User: The target is RNA 2',3'-cyclic phosphodiesterase from Gammaproteobacteria.

Target sequence: MATRPVSSQFQRVFLALWPDVEQQQSLAQVAHDCVTQCKGRPTVAANIHMTLVFVGAVTADQLDQVIQVACSVDIRSFGLHLDRLGWWPRPKIVWVGCGSTPPALLAWVTQLRDGLGDHGFRVESRPFQAHVSLVRKARCLPQLDFKGIDWSVNQLCLVRSHLESQGGHYEVLQRWPALADGAESGLERAS

Starting minibinder: QNEEDFYDELYFFEWIFEEALNDIQVELASASASSSGEKKRELKEELRELLEFFEEMRKEAEKRR

In silico complex, binder last:
């Protein structure tokens, strides 16, 4: 058994909606279609997601606090319709968002921000803008006629970013499924 | 206010930087395994540009207070 150096005492984490593989492939196709007009590099399909709250570097105790906050959120399923392309010129990111943000999504974000703030985390004060990054180093807002992508959201994810590992990657540390079919007690059981 | 705007802006660019870095690292791993050094060089140049952009934004945000 090889002795490993002591790992960093910090993990980098965020709270997110994580699409399934089929949803990631649909979004990746939109990203590839965008690149024909805006150039740049499409987001890696397996990395496609929607961040709700970026937390950043946390200690083990802080990670427990983040988990505690996520456990307190009233997680309810909702439909998300991604139909609006946007472009942020300074970071040169093309993204897809929604023309109408679901109230349930706003409720999740509000509960997360309030809970994290109560634990002393720095949280963004600006209104939440739902977006999925599709292209980096984009040169313009692409003009694409697409029907939009429907995403049935049924869980909140806590995700770790492994920036220093080979290849970089995201690891879902924990999932909180929406309570749908009568599951009342015990978060470990499905209904 | 202006102080909240400063921290919101820094927060936003740290978030965006992390997403870009994750993508670049995945692409670098794939380029090392299967493609020419030119693609790898382009990705490393992009990484450097991203770090420079982030640093410029941090300096600009500090000037706003």
């Amino acid at each position: 058994m090889a002795t490993r150096p002591v790992s960093s005492q910090f993990q980098r984490v965020f709270l997110a909606l994580w699409p399934d593989v089929e949803q990631q492939q649909s979004l990746a196709q939109v990203a590839h279609d965008c690149v024909t007009q805006c150039k740049g590099r499409p987001t890696v399909a397996a990395n496609i997601h929607m961040t709700l709250v970026f937390v950043g570097a946390v200690t083990a105790d802080q990670l427990d606090q983040v988990i505690q906050v996520a456990c307190s959120v009233d997680i309810r399923s909702f439909g998300l319709h991604l139909d609006r392309l946007g472009w942020w010129p300074r970071p040169k990111i093309v993204w897809v968002g929604c023309g109408s943000t679901p109230p349930a999504l706003l409720a999740w974000v509000t509960q997360l921000r309030d809970g994290l703030g109560d634990h002393g985390f720095r949280v963004e004060s600006r209104p939440f803008q739902a977006h999925v990054s599709l292209v980096r180093k984009a040169r313009c807002l692409p003009q694409l006629d697409f029907k939009g992508i429907d995403w049935s959201v049924n869980q909140l994810c806590l995700v770790r970013s492994h920036l220093e590992s080979q290849g970089g990657h995201y690891e879902v540390l924990q999932r909180w499924p929406a309570l749908a079919d009568g599951a009342e007690s015990g978060l470990e059981r499905a209904s | 206010q202006n102080e909240e705007d400063f921290y919101d802006e820094l927060y936003f660019f740290e978030w965006i930087f992390e997403e870009a870095l994750n993508d670049i690292q995945v692409e670098l791993a794939s380029a090392s395994a299967s493609s020419s050094g030119e693609k790898k060089r382009e990705l490393k140049e992009e990484l450097r540009e991203l770090l420079e952009f982030f640093e410029e934004m941090r300096k600009e945000a500090e000037k706003r207070r």

Advisor: Every structure and binding outcome here is a computed prediction, not a measurement.

User: Binder Y7 rests against target R122 and Q25 against target G167, while F53 grazes target R90. Would Y7R+Q25E+F53E count as affinity-maturing?

Advisor: Yes, predicted affinity rises, and this variant becomes the incumbent. The binder shifts and its R7 has no steady partner, but E25 forms a salt bridge with target R12, and E53 with target R90. Pairing acids with these arginines probably helps, though no mutation is tested alone.

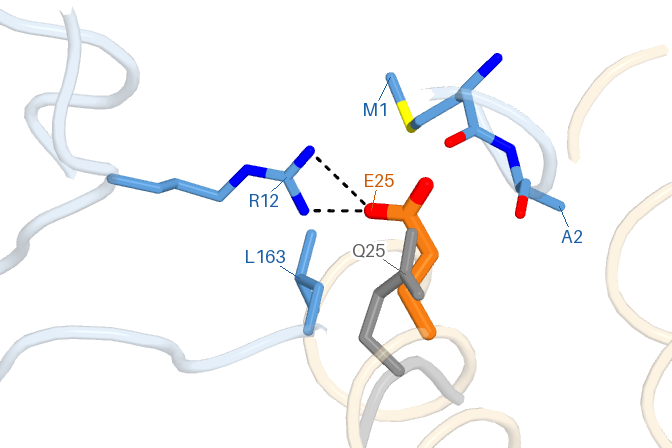
Q25E near target R12 and L163, with the old side chain gray, the new one orange and target residues blue. In every panel, a dashed line is a polar contact in that particular model; the text follows the consensus of the predictions, so the two can differ.

User: Binder N22 hydrogen-bonds to target R12, S161 and Y170, and A33 brushes target S165. Does N22I+A33K make the binder stick better?

Advisor: No, it makes predicted binding worse. In a shifted pose, I22 lies against target S161, L163, H169 and Y170, while K33 makes no lasting contact. Isoleucine's side chain cannot hydrogen-bond, so the new packing may not repay the lost polar network.

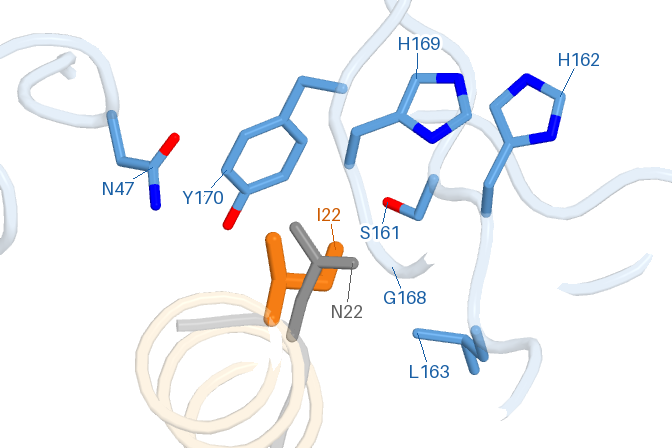
N22I among target S161, L163, H169 and Y170.

User: Binder F13 contacts target W88, R90 and P91, and M57 contacts target R90. Does F13L+M57L bind less or more avidly than the incumbent?

Advisor: More avidly, by prediction, so both mutations carry forward. L13 keeps only target P91, and L57 still meets target R90. Leucine may fit more easily beside this loop, but the contacts do not explain the gain.

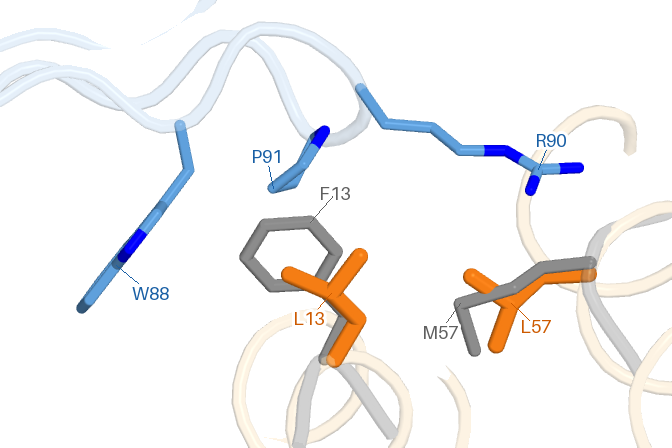
F13L+M57L beside target W88, R90 and P91.

User: Binder D8 leans on target R126, and W15 on target F54, R122, V123 and E124. Would D8P+W15E give a stronger or weaker binder?

Advisor: Weaker, in the model. The pose moves, P8 hardly reaches target R126, and E15 contacts target T51 and F54 and hydrogen-bonds to H131. Losing the broad tryptophan surface and putting proline in a helix are both plausible costs.

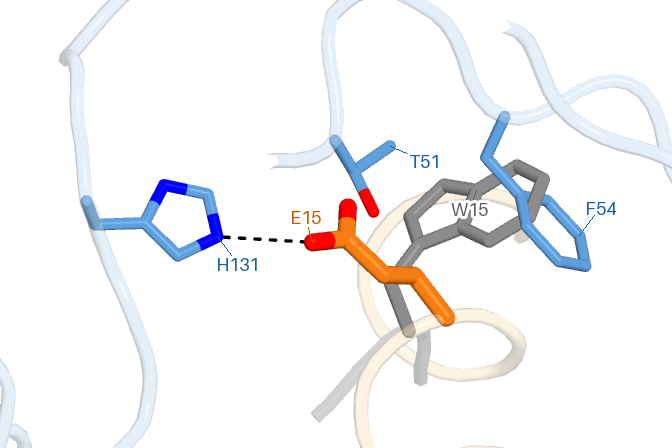
W15E with target T51, F54 and H131.

User: Binder E27 touches target V44 and pairs with target R136, while E53 pairs with target R90. Can E27A+E53L be regarded as beneficial for engagement?

Advisor: No, it is predicted to be highly detrimental. The binder repositions, with A27 lacking a partner and L53 against target P91. Removing two salt bridges to target arginines is the likely cause.

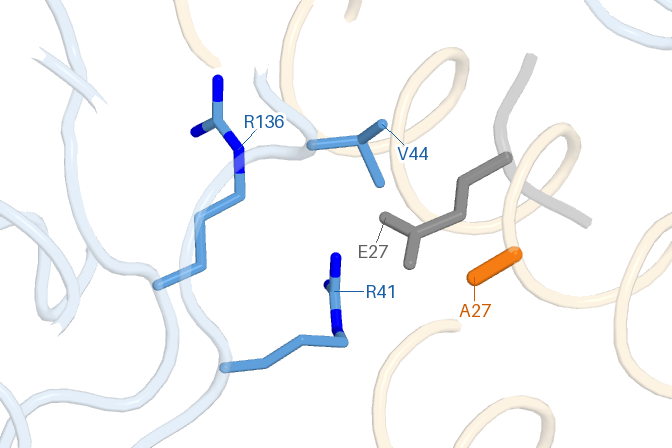
E27A near target R41, V44 and R136.

User: Binder W15 covers target F54 and R122 through E124, V26 meets target L163 and G168 through Y170, and E27 meets target V44 and R136. Would W15E+V26I+E27D mature affinity?

Advisor: No, it erodes predicted affinity. I26 adds target S161, and D27 keeps the bridge to target R136. E15 hydrogen-bonds to the backbone of target F54 but sits near target E124, a like charge. Suspicion falls on W15E, now in two losing variants, though never alone.

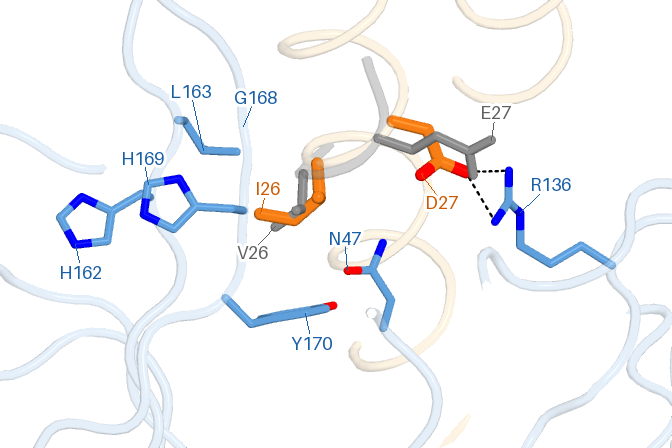
V26I+E27D among target R136, L163, H169 and Y170.

User: Binder A20 skims target I93 and R136, while E25 and E42 form salt bridges with target R12 and R41, respectively. Does A20Q+E25L+E42W improve binding?

Advisor: No, modelled binding gets worse. In an altered pose, Q20 hydrogen-bonds to the backbone of target P91, L25 meets target L163 and G167, and W42 lies on target R41. These contacts apparently fail to replace the two charge pairs.

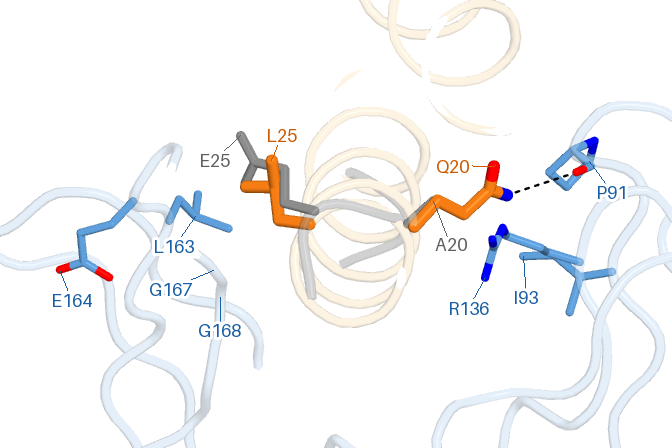
A20Q+E25L with target P91, R136, L163 and G167.

User: Binder F17 sits against target R90 and P91, and A33 against target Q166. Does F17L+A33N bind less or more avidly?

Advisor: Less avidly, the prediction says. L17 retains only target P91, and N33 just brushes target Q166 and G167. Thinner packing at either site could be responsible.

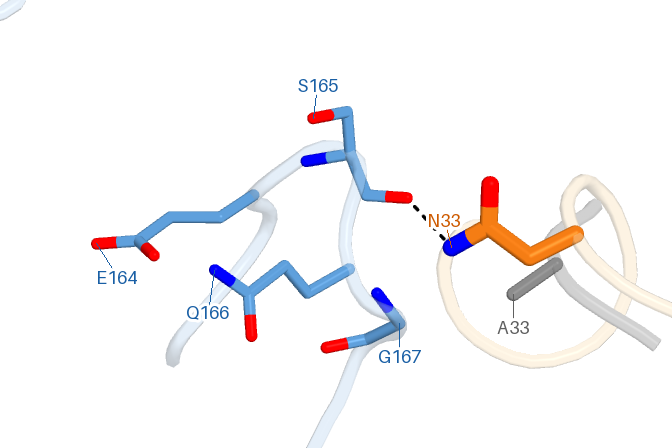
A33N beside target E164 through G167.

User: Binder E18 contacts target F54, and D23 hydrogen-bonds to target Y170. Is E18Q+D23Q stronger or weaker?

Advisor: Neither; predicted binding is comparable, and the incumbent stays. Q18 still contacts target F54, and Q23 bonds to target T43 instead. Neither acid had a salt bridge, which may be why their charges seem dispensable.

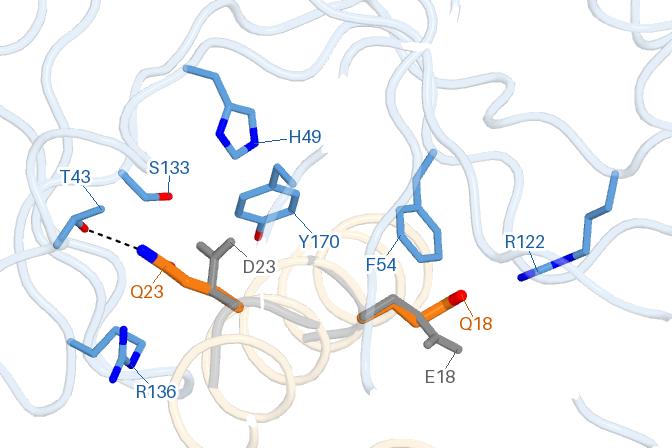
E18Q+D23Q with target T43, F54 and Y170.

User: Binder D23 bonds to target Y170, whereas K39 has no regular partner. Is D23Q+K39D beneficial for engagement?

Advisor: No, it is predicted to be inconsequential. Q23 makes only glancing contacts. Binder D39 and E27 gain salt bridges to target R41 as binder E46 loses its own, so gains and losses may cancel.

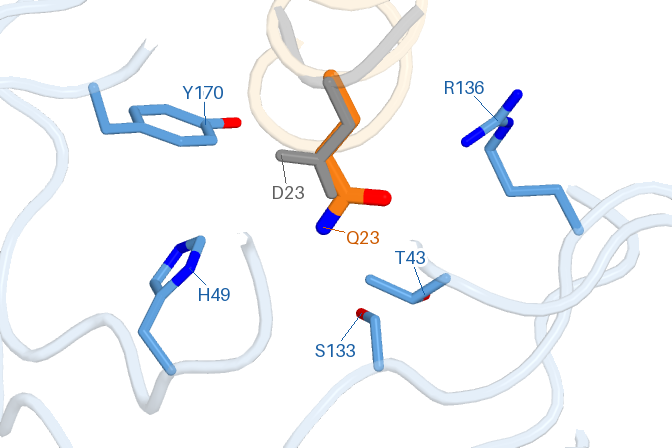
D23Q near target T43, S133, R136 and Y170.

User: Binder E14 pairs with target R122, E19 touches target T51 and hydrogen-bonds to H131, and S30 meets target G168. Would E14W+E19T+S30K be affinity-maturing?

Advisor: No, it sharply erodes computed affinity. The pose changes, W14 grazes target R12, T19 grazes target Y170, and K30 finds no steady partner. Binder W15 also leaves target R122 through E124, so the damage probably extends beyond the mutated sites.

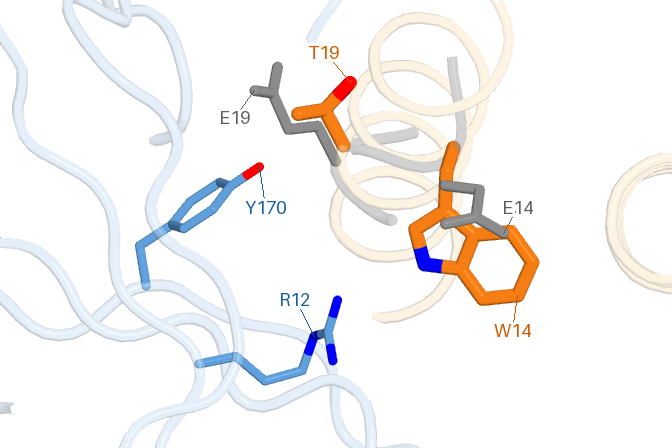
E14W+E19T with target R12 and Y170.

User: Binder N22 bonds to target R12, S161 and Y170, and E42 pairs with target R41. Does N22S+E42A make the binder stick better?

Advisor: No, expected binding stays roughly where it was. S22 keeps the hydrogen bond to target Y170, and A42 scarcely reaches target R41. A small polar residue seems sufficient at 22, and the bridge from 42 looks expendable.

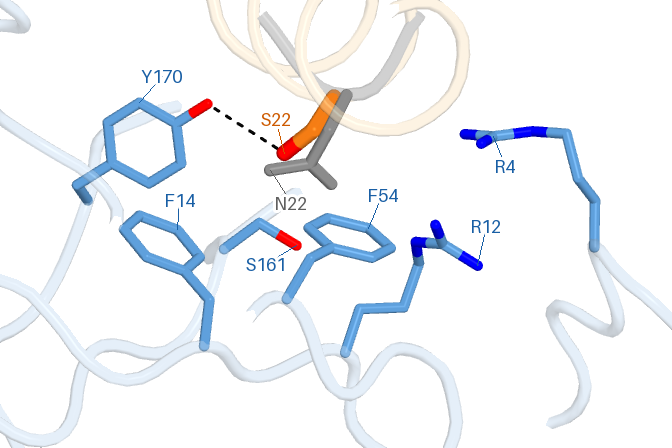
N22S among target R12, F54, S161 and Y170.

User: Binder D8, S30 and L57 rest on target R126, G168 and R90, respectively. Does D8Y+S30G+L57M bind less or more avidly?

Advisor: Less avidly, as modelled. Y8 contacts target R126 and P127, G30 nearly loses target G168, and M57 keeps target R90. Glycine may loosen the helix, or methionine may undo part of the earlier gain; the contacts do not settle it.

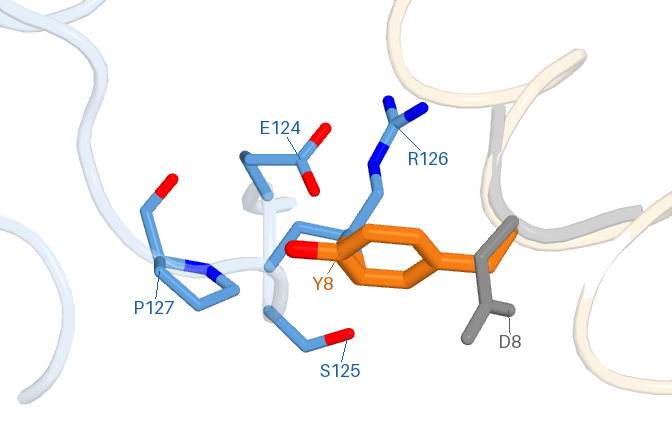
D8Y beside target E124 through P127.

User: Binder E9 pairs with target R126, F12 touches target W88 and E124, and N22 bonds to target R12, S161 and Y170. Would you call E9V+F12W+N22R stronger or weaker?

Advisor: Much weaker, by prediction. W12 lies against target W88, R126 and Q129, but V9 loses the salt bridge and R22 loses the hydrogen bonds. Arginine may be too long for a site that accepts asparagine and serine.

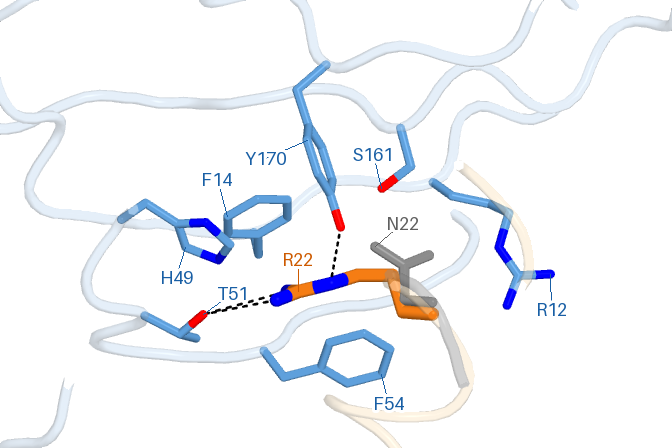
N22R among target R12, F54, S161 and Y170.

User: Binder I24 leans on target R136, and E42 pairs with target R41. Does I24L+E42D benefit engagement?

Advisor: No, the predicted effect is negligible. L24 and D42 only skim those same partners, suggesting that both contacts are peripheral.

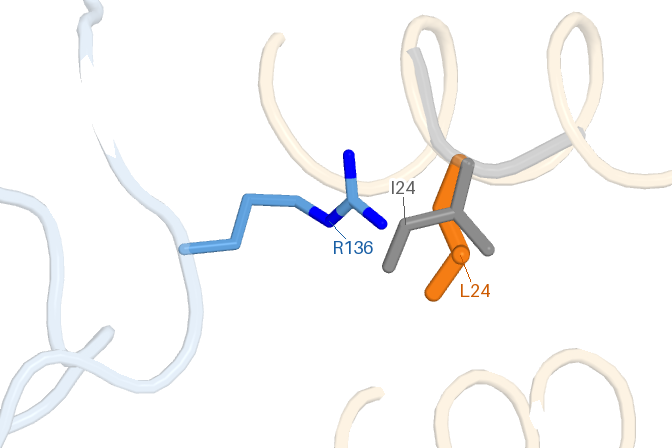
I24L next to target R136.

User: Binder I16 nestles against target W88 and P91, and E42 bridges to target R41. Does I16S+E42W mature affinity?

Advisor: No, predicted affinity falls steeply. S16 keeps the same neighbors with less nonpolar surface, and W42 grazes target R41. Since position 42 tolerates alanine and aspartate, I16S is the likelier culprit, although both variants carrying E42W lose.

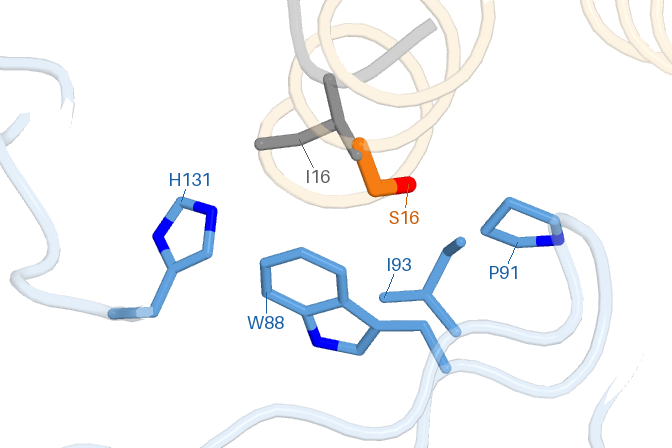
I16S with target W88, P91, I93 and H131.

User: Binder E19 engages target T51 and H131, and D23 bonds to target Y170. Does E19P+D23H make the binder stick better?

Advisor: No, it makes predicted binding far worse. H23 hydrogen-bonds to target R136 and Y170, and P19 touches target F54, but binder W15 loses target F54 and R122. Proline gives up the bond to target H131 and probably distorts the main binding helix.

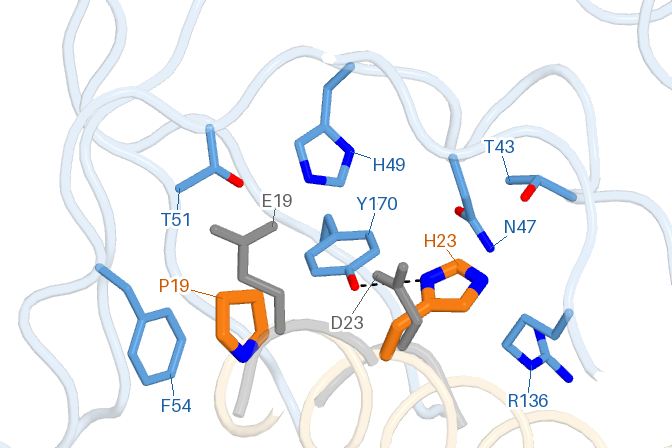
E19P+D23H among target T51, F54, R136 and Y170.

User: Which design is best overall?

Advisor: The incumbent carrying Y7R+F13L+Q25E+F53E+M57L, which is predicted to bind far better than the start, with a confidently modelled interface.

Final sequence: QNEEDFRDELYFLEWIFEEALNDIEVELASASASSSGEKKRELKEELRELLEEFEELRKEAEKRR

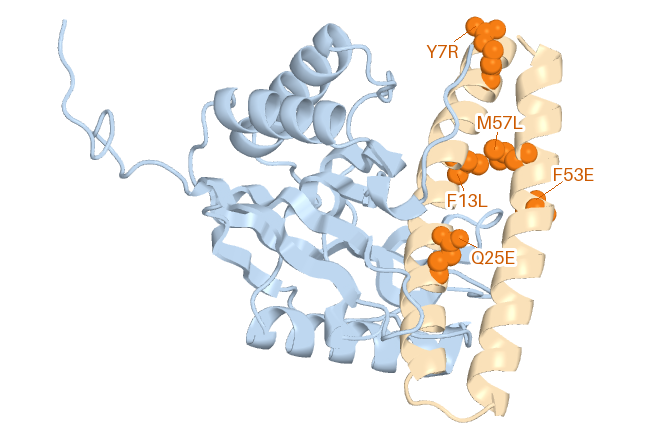
The final complex, with the target pale blue, the binder pale orange and side chains that differ from the start as orange spheres.

User: What does this target want from a binder?

Advisor: The predictions favor a helix with a hydrophobic patch, supported by acids facing the target's arginines. Because mutations come in groups, individual roles remain inferences.

On the binder's first helix, they favor a large aromatic at 15, against target F54 and R122 through E124, and nonpolar F12, L13, I16 and F17 around target W88 and P91. Position 22 suits a compact hydrogen-bonding side chain, and E19 supplies a bond to target H131. Glutamates at binder 9, 14, 25 and 27 pair with target R126, R122, R12 and R136, respectively, while E53 on the second helix pairs with target R90.

Binder positions 18, 23, 24, 39 and 42 accept some substitutions without predicted gain. The predictions disfavor stripping the key acids, making 15 or 16 smaller and polar, putting a hydrophobic or long side chain at 22, and introducing proline into the binding helix.